User: The target is a YCII-related domain-containing protein from Actinomycetes.

Target sequence: MDDGAAHEPEEWVVLLHTPGPGVDGPIFGDPRFAHHRAFLQSMAERGWLVAAGPFGDAGAEGMTVLRVRGPGAAAEAKRLAEADQSVTQGLLTVRVRPWRVVSQAEPATS

Starting antibody Fv: VH: EVQLVESGGGLVQPGGSLRLSCAASGYTFTHWYIHWVRQAPGKGLEWVGYNFAKLSTSNYNEKFKGRFTISSDKSKNTAYLQMNSLRAEDTAVYYCSRTHYGPALAYWGQGTLVTVSS VL: DIQMTQSPSSLSASVGDRVTITCRASQALLFGVAWYQQKPGKAPKLLIYSTSNLHTGVPSRFSGSGSGTDFTLTISSLQPEDFATYYCQEENSDEPTFGQGTKVEIK

Predicted starting complex, target first:
């Protein structure tokens, strides 16, 4: 029996978050942000989370990069991102974008 | 400038009730969580619950549900901890605290002592 | 629920020693930990948030590191004023869980 590694193709999904309409206080101090932390934790538990965080410039905008594998995983990631209660309760908006990675560097070795 | 001042502690008999207050100043009261944390004599820190005044939401450590109620009054910039059916093991210093960097508790009051004994 | 276990429960060290305190979480923490210092009769004081960021006014001899389930607080050169109890807190949930504390005694 050939022990060939059969791999589902990886798909990359970028989530872009902005504050919801009418949000006028600190995002990270709002208790609805706990829902966003729970969402990110669930992405990590699935093995999908690559990186997440706010942009370093002005505004409370942020980005999450997911790398998913398997049939329907990108659609499921979109569904879960849109169902994040921080989004459905209006703290954040989300734009979900598939991302075609054409260049990726290897991590440095030490 | 951020100040939190607890009050309302004291001596109470088992089965009694007590309401603690946390008077907040120096910031926009409705934009931040207020947490209640207690510390029994010689023991560690134990989270009791929080209130978020903007949305009138509260959450509790399951240990205290049914006995403790957390609320706030936006007009007075004050959070409250109502404690009912008090037991000897509820004896502690009670702190209110406010977040800043996310869940980390950056601002603390000096605490108010609750003693439950007959 | 997330459980936080600190070690050691207590330690004694001399001025100038490098001191490390560890905190282990019952599950991986995506958002890290905060560290607090508490002196007798005082409220806790935030030292470090988000694993490695110093709170305003905290001396640079304090540092934090770690990821996953294992986190450390390091005091690079212990000073007499560092006699205190230290607590970690997970930052993953809106229901903060504290470690049980580590008492640091100066010889």
């Amino acid at each position: 029996m050939d022990d060939g590694a059969a791999h589902e193709p990886e798909e990359w999904v970028v989530l872009l978050h902005t504050p919801g309409p009418g949000v006028d206080g600190p995002i990270f101090g709002d208790p609805r942000f706990a829902h966003h932390r729970a969402f990110l934790q669930s992405m990590a538990e699935r093995g999908w989370l690559v990186a997440a965080g706010p942009f370093g410039d002005a505004g409370a905008e942020g980005m999450t990069v997911l790398r998913v594998r398997g049939p329907g995983a990108a659609a499921e990631a979109k569904r879960l991102a849109e169902a994040d209660q921080s989004v459905t309760q209006g703290l954040l908006t989300v734009r979900v974008r598939p991302w075609r990675v054409v260049s990726q560097a290897e991590p440095a070795t030490s | 400038e951020v100040q939190l001042v607890e009050s309302g502690g004291g001596l109470v008999q088992p089965g009694g009730s007590l309401r603690l207050s946390c008077a907040a100043s120096g910031y926009t009261f409705t934009h931040w969580y207020i947490h209640w944390v207690r510390q029994a004599p010689g023991k560690g820190l134990e989270w009791v619950g929080y209130n978020f005044a903007k949305l009138s939401t509260s959450n509790y450590n399951e240990k205290f549900k049914g006995r403790f109620t957390i609320s706030s009054d936006k007009s007075k910039n004050t959070a409250y901890l109502q404690m009912n059916s008090l037991r000897a093991e509820d004896t502690a210093v009670y702190y209110c605290s406010r977040t800043h960097y996310g869940p980390a508790l950056a601002y603390w009051g000096q605490g108010t002592l609750v003693t439950v004994s007959s | 629920d997330i459980q936080m276990t600190q070690s050691p429960s207590s330690l004694s060290a001399s001025v100038g020693d490098r001191v490390t305190i560890t905190c282990r979480a019952s599950q991986a923490l995506l958002f890290g930990v905060a560290w607090y210092q508490q002196k007798p009769g005082k409220a806790p004081k935030l030292l470090i948030y988000s694993t490695s960021n110093l709170h305003t006014g905290v001396p640079s001899r304090f540092s934090g590191s770690g990821s996953g389930t294992d986190f450390t607080l390091t005091i690079s050169s212990l000073q007499p004023e560092d006699f205190a109890t230290y607590y970690c807190q997970e930052e993953n949930s809106d229901e903060p869980t504290f470690g049980q504390g580590t008492k640091v005694e100066i010889k």

Expert: All structures and binding outcomes here come from a model's assessment of the interface and are computed, not measured.

User: Numbering each chain sequentially, VL Leu30 in CDR-L1 rests against the target's Leu40, Gln41 and Leu49. What does L30V do?

Expert: The predicted effect is strongly negative, and the model no longer finds a reliable binding mode. Valine is shorter and branches near the backbone, so it may not reach this largely hydrophobic patch.

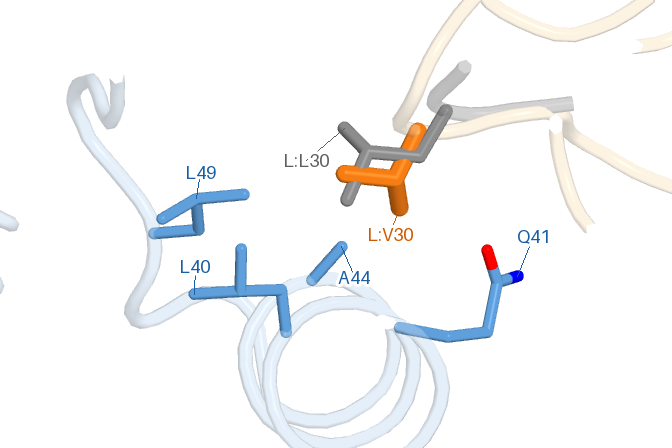
VL L30V beside target Leu40, Gln41, Ala44 and Leu49, with the old side chain gray, the new one orange and target residues blue. Here and below, any dashes link polar atoms that lie close in one sampled model; only those that persist from model to model count as bonds in the text.

User: VH Phe52 in CDR-H2 lies against target Asp30 and Pro31. What about F52Y?

Expert: This design is predicted to bind better and becomes the parent sequence. Tyr52 keeps both contacts, while VH His31 gains a hydrogen bond to the backbone of target Asp24 and VL Asp94 forms a salt bridge with target Arg37. Tyrosine preserves a flat ring against the proline, but the contacts do not show why its hydroxyl helps.

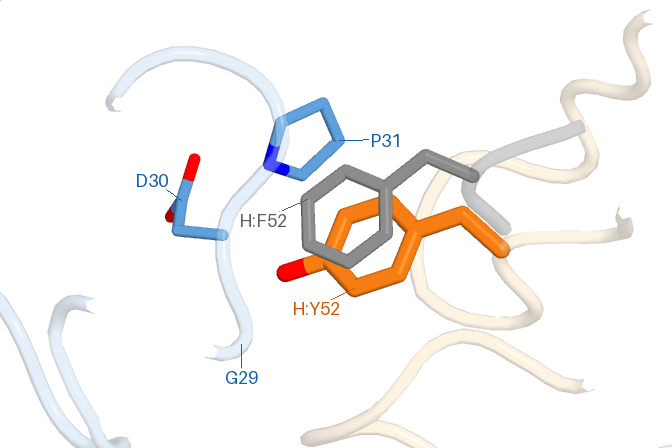
VH F52Y with target Gly29, Asp30 and Pro31.

User: Next come VH Y52N, VL L30P and VL S93N together. Tyr52 meets target Asp30 and Pro31, Leu30 covers Leu40, Gln41, Ala44 and Leu49, and Ser93 grazes Arg37.

Expert: The combination is computed to be highly unfavorable, with no dependable placement on the target. Removing both a ring and a leucine probably weakens separate packing sites, though no single mutation can be blamed.

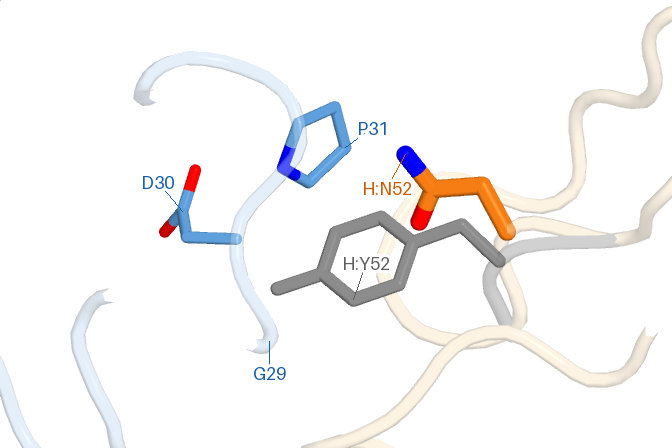
VH Y52N laid onto the parent's pose, near target Gly29, Asp30 and Pro31.

User: VL Asn92 in CDR-L3 only brushes target Arg37 and Gln41. How does N92Y fare?

Expert: It is predicted to bind much worse, and the complex becomes uncertain. Asn92 hydrogen-bonded to Gln41 in the starting design, so this spot may suit a small amide and lack room for a ring.

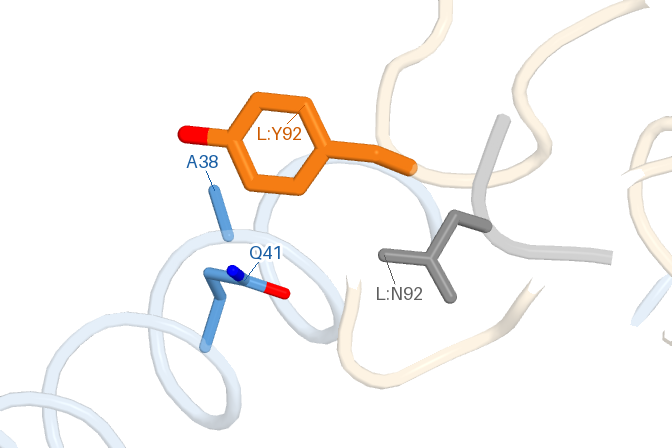
VL N92Y beside target Ala38 and Gln41.

User: What if VH Tyr52, on target Asp30 and Pro31, is changed alone, with Y52M?

Expert: The predicted effect is large and negative, leaving no trustworthy pose. Methionine is hydrophobic but flexible, which suggests that Pro31 is better served by a rigid aromatic face.

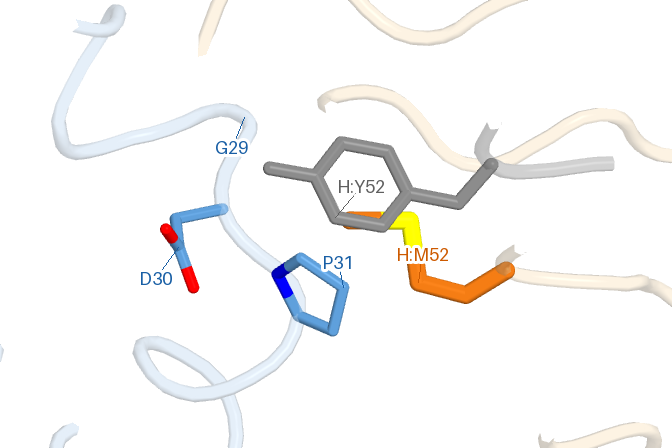
VH Y52M with target Gly29, Asp30 and Pro31.

User: And VL L30M, where leucine contacts target Leu40, Gln41, Ala44 and Leu49?

Expert: That is computed to be very unfavorable, and the model cannot settle on a complex. With both a shorter and a longer side chain faring poorly, the patch seems to select for leucine's particular shape.

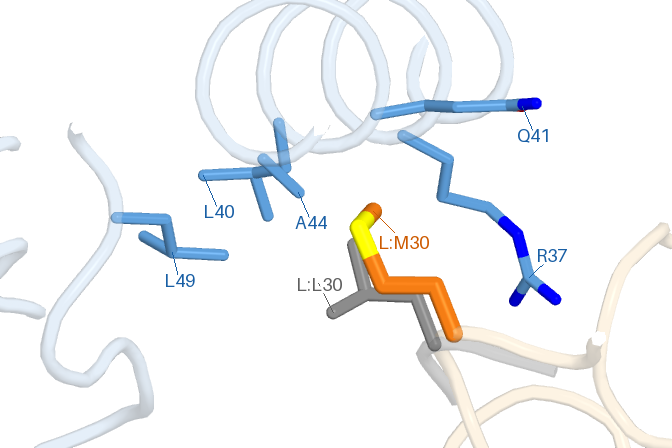
VL L30M among target Arg37, Leu40, Gln41, Ala44 and Leu49.

User: Consider VH Y52G, VH Y101P and VL E91D. Tyr52 sits on target Asp30 and Pro31, Tyr101 skims Phe28, and Glu91 skims Arg37.

Expert: This design is predicted to bind far worse and has no credible pose. Glycine removes the ring at 52 and proline could distort CDR-H3, but the effects of the three mutations cannot be separated.

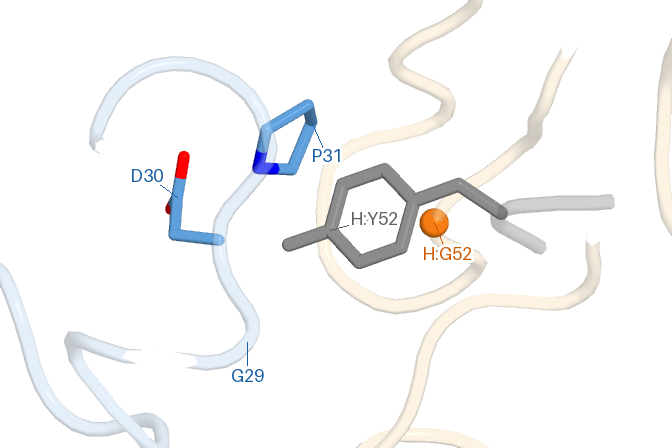
VH Y52G near target Gly29, Asp30 and Pro31.

User: VH Lys54 in CDR-H2 forms a salt bridge with target Asp24. What happens with K54R?

Expert: The predicted effect is sharply negative, with the binding mode left unresolved. The charge is retained, so arginine's broader tip may fit poorly beside this target loop, although there are no reliable contacts to confirm that.

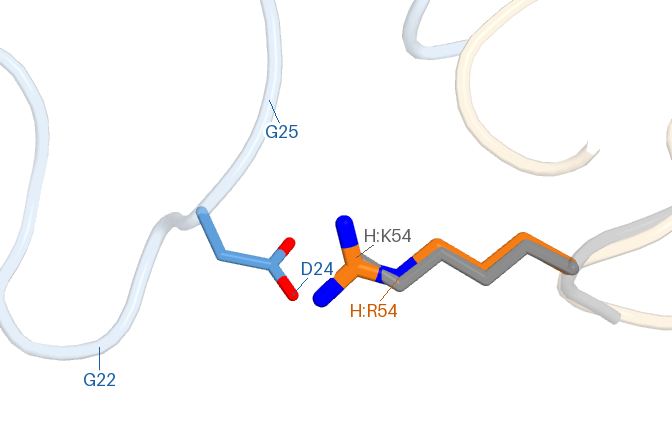
VH K54R laid onto the parent's pose, near target Gly22, Asp24 and Gly25.

User: VH Gly102 in CDR-H3 makes only marginal contact with target Phe28. What does G102L do?

Expert: It is computed to be favorable, and the parent sequence now includes it. Leu102 nestles against Phe28, plausibly burying hydrophobic surface that glycine leaves open. Target Arg37 also changes partners, losing its salt bridge with VL Asp94 and gaining hydrogen bonds to the backbone of VL Glu91 and Asn92.

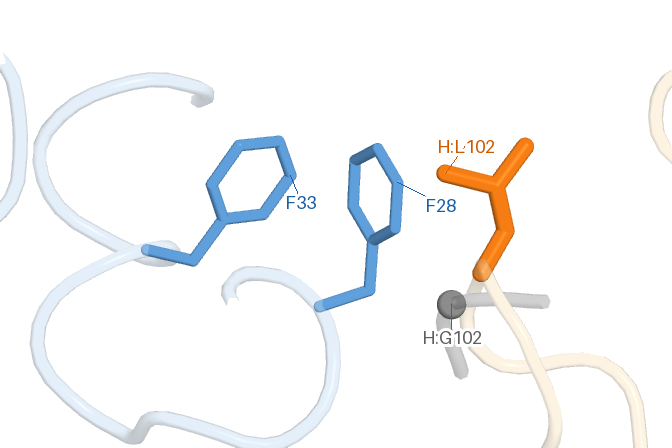
VH G102L beside target Phe28 and Phe33.

User: Now take VH Y33Q, VH L102G and VL E91L. Tyr33 lies on target Gly29 and Pro31, Leu102 on Phe28, and the Glu91 backbone hydrogen-bonds to Arg37.

Expert: The predicted effect is positive, so this becomes the parent sequence, with glycine back at 102. Gln33 stays against Pro31 and hydrogen-bonds to the Gly29 backbone, while Gly102 and Leu91 only graze Phe28 and Arg37, respectively. VH Tyr50 now meets Pro31, VH Tyr52 regains contact with Asp30, and the VL Ala28 backbone bonds to Gln41.

A slimmer residue at 33 may let the neighboring rings close in on the target, but the credit belongs to the set as a whole.

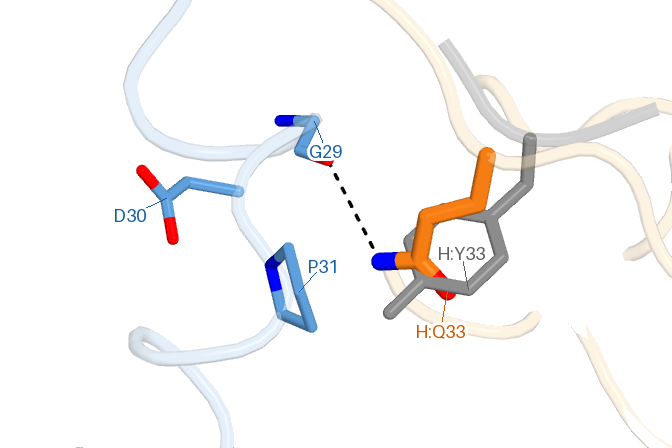
VH Y33Q with target Gly29, Asp30 and Pro31.

User: What about VH Y50F, VH Y52R and VL L30F? Tyr50 touches target Pro31, and Tyr52 spans Gly29 to Pro31. Leu30 covers Leu40, Gln41, Ala44 and Leu49, with a backbone hydrogen bond to Gln41.

Expert: Predicted binding is much worse, and no convincing complex emerges. Positions 52 and 30 have each proved sensitive alone and are the likelier causes, so this says little about Y50F.

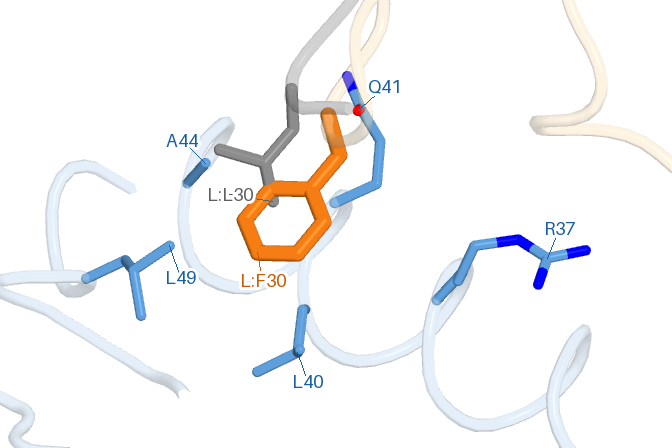
VL L30F laid onto the parent's pose, among target Arg37, Leu40, Gln41, Ala44 and Leu49.

User: Another design combines VH Y50H, VH G102A and VL F31Y. Tyr50 rests on target Pro31, Gly102 brushes Phe28, and Phe31 lies against Arg37 and Leu40.

Expert: Together they are computed to be strongly unfavorable, and the pose is unreliable. Position 102 has accepted leucine, so alanine's size is an unlikely cause. More polar rings at 50 and 31 may suit Pro31 and Leu40 poorly, but neither is tested alone.

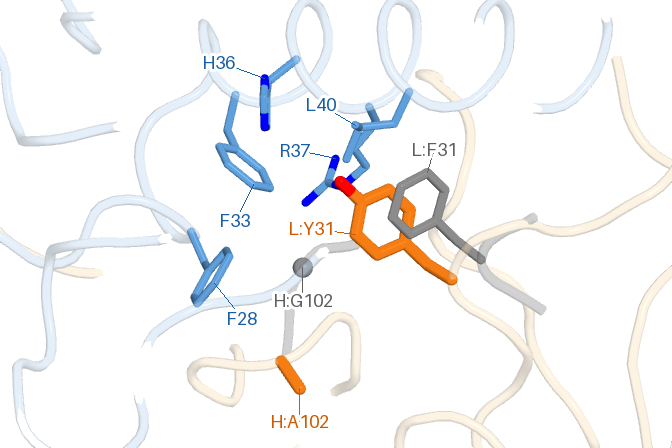
VL F31Y and VH G102A with target Phe28, Phe33, His36, Arg37 and Leu40.

User: In CDR-L3, VL Leu91 and Ser93 lightly touch target Arg37, and Asp94 sits against Ala34. What do L91P, S93F and D94E do together?

Expert: Their predicted effect is heavily negative. Phe93 reaches target Phe33 and Ala34, but Pro91 has no consistent contact and Glu94 only skims Ala34. VL Asn92 loses its hydrogen bonds to Arg37 and Gln41, suggesting a shift in the loop that the new packing cannot repay.

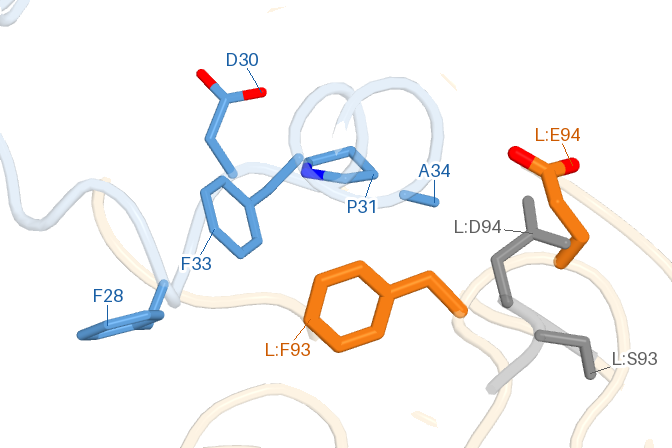
VL S93F and D94E, with the old binder laid onto the new pose, near target Phe28, Asp30, Pro31, Phe33 and Ala34.

User: And VL S93M alone, where serine just grazes target Arg37?

Expert: Predicted binding is essentially unchanged, and the parent sequence keeps serine. Met93 makes the same faint contact, so its extra length apparently finds nothing useful to bury.

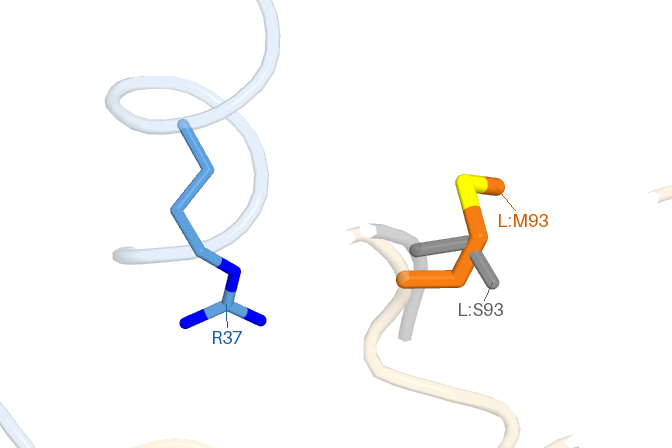
VL S93M beside target Arg37.

User: VL Leu91 also has only a glancing contact with target Arg37. How does L91F compare?

Expert: It is predicted to bind worse. Phe91 stays marginal to Arg37, while the backbones of VL Ala28 and Leu30 lose their hydrogen bonds to target Gln41. The larger ring may act indirectly, by nudging CDR-L1.

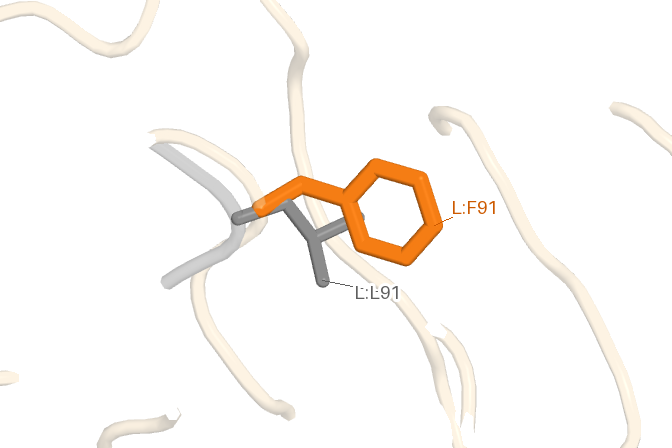
VL L91F, with no target residue close enough to be drawn.

User: VH Pro103 in CDR-H3 presses against target Arg37. What is the effect of P103E?

Expert: The mutation is computed to be unfavorable. Glu103 only brushes Phe28, Phe33 and Arg37, forming no salt bridge. Backbone hydrogen bonds also disappear, from VL Ala28 and Leu30 to Gln41 and from VL Asn92 to Arg37. Proline's compact ring probably fits this partly aromatic setting better than a flexible acid does.

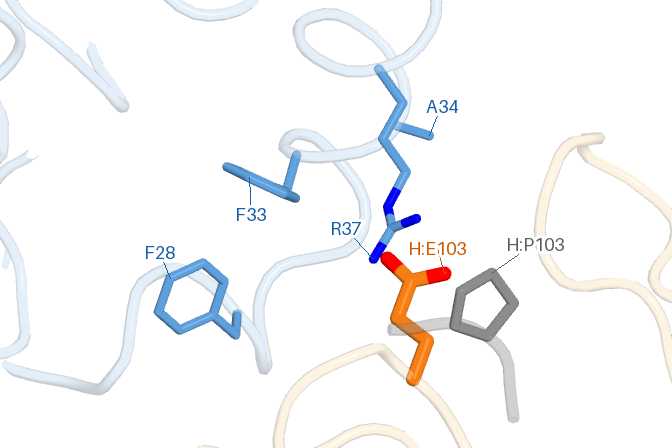
VH P103E among target Phe28, Phe33, Ala34 and Arg37.

User: What about VH Y52Q, VL A28F and VL S93Q? Tyr52 covers target Gly29 to Pro31, the Ala28 backbone bonds to Gln41, and Ser93 skims Arg37.

Expert: The predicted effect is negative, so the parent sequence stands. Gln52 touches Pro31 and hydrogen-bonds to the Gly29 backbone, while VH Gln33 loses those same contacts. Phe28 in VL keeps the bond to Gln41, and Gln93 remains peripheral. VH Leu55 gains contact with Pro31, and VL Asp94 pairs with Arg37.

Gln52 seems to take over Gln33's role at the cost of a ring, though the VL mutations may contribute too.

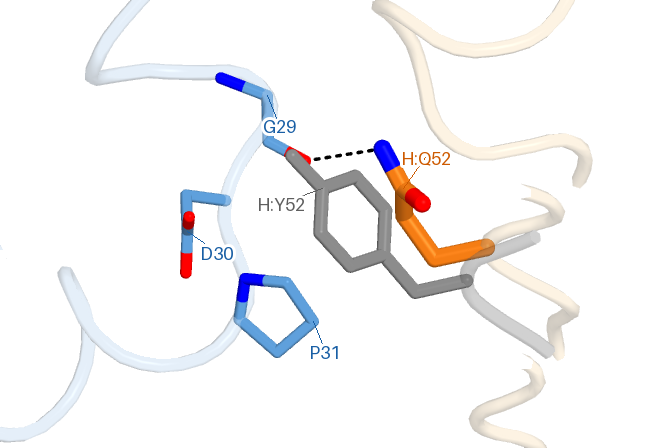
VH Y52Q with target Gly29, Asp30 and Pro31.

User: Which design is best overall?

Expert: It is the one carrying VH Y33Q, VH F52Y and VL E91L, which has a confidently modelled interface and is predicted to bind far better than the start.

Final sequence: VH: EVQLVESGGGLVQPGGSLRLSCAASGYTFTHWQIHWVRQAPGKGLEWVGYNYAKLSTSNYNEKFKGRFTISSDKSKNTAYLQMNSLRAEDTAVYYCSRTHYGPALAYWGQGTLVTVSS VL: DIQMTQSPSSLSASVGDRVTITCRASQALLFGVAWYQQKPGKAPKLLIYSTSNLHTGVPSRFSGSGSGTDFTLTISSLQPEDFATYYCQELNSDEPTFGQGTKVEIK

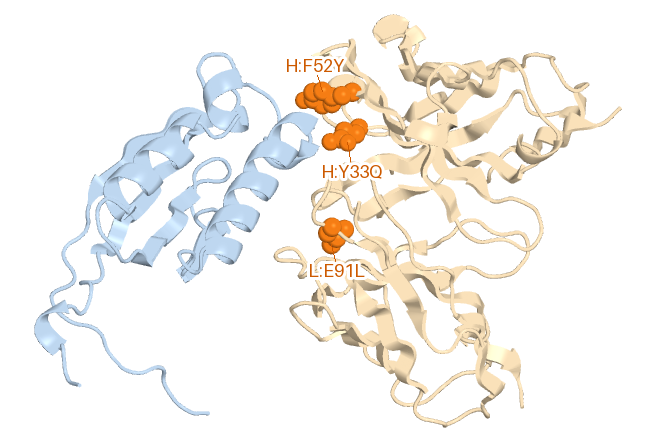
The final complex, with the target pale blue, the binder pale orange and side chains that differ from the start as orange spheres.

User: What does this target want from a binder?

Expert: Around target Gly29 to Pro31, the predictions favor an aromatic ring at VH 52, preferably tyrosine. In the best design it is flanked by Tyr50 and by Gln33, which bonds to the Gly29 backbone. VH His31 and Trp32 cover target Pro26, Leu55 meets Arg32, and lysine is favored over arginine at VH 54 for pairing with Asp24.

From target Arg37 to Leu49, they favor leucine at VL 30, asparagine at VL 92 and proline at VH 103, with VL Phe31 against Arg37 and Leu40. Hydrogen bonds from the VL backbone to Arg37 and Gln41 accompany the best design and are lost in several weaker ones. VL 93 tolerates methionine, and leucine at VH 102 can use target Phe28, although the best design does without it.

The predictions argue against removing the ring at VH 52, reshaping VL Leu30, placing large rings at VL 91 or 92, or putting glutamate at VH 103. Even conservative swaps at the main contacts can carry a large predicted cost.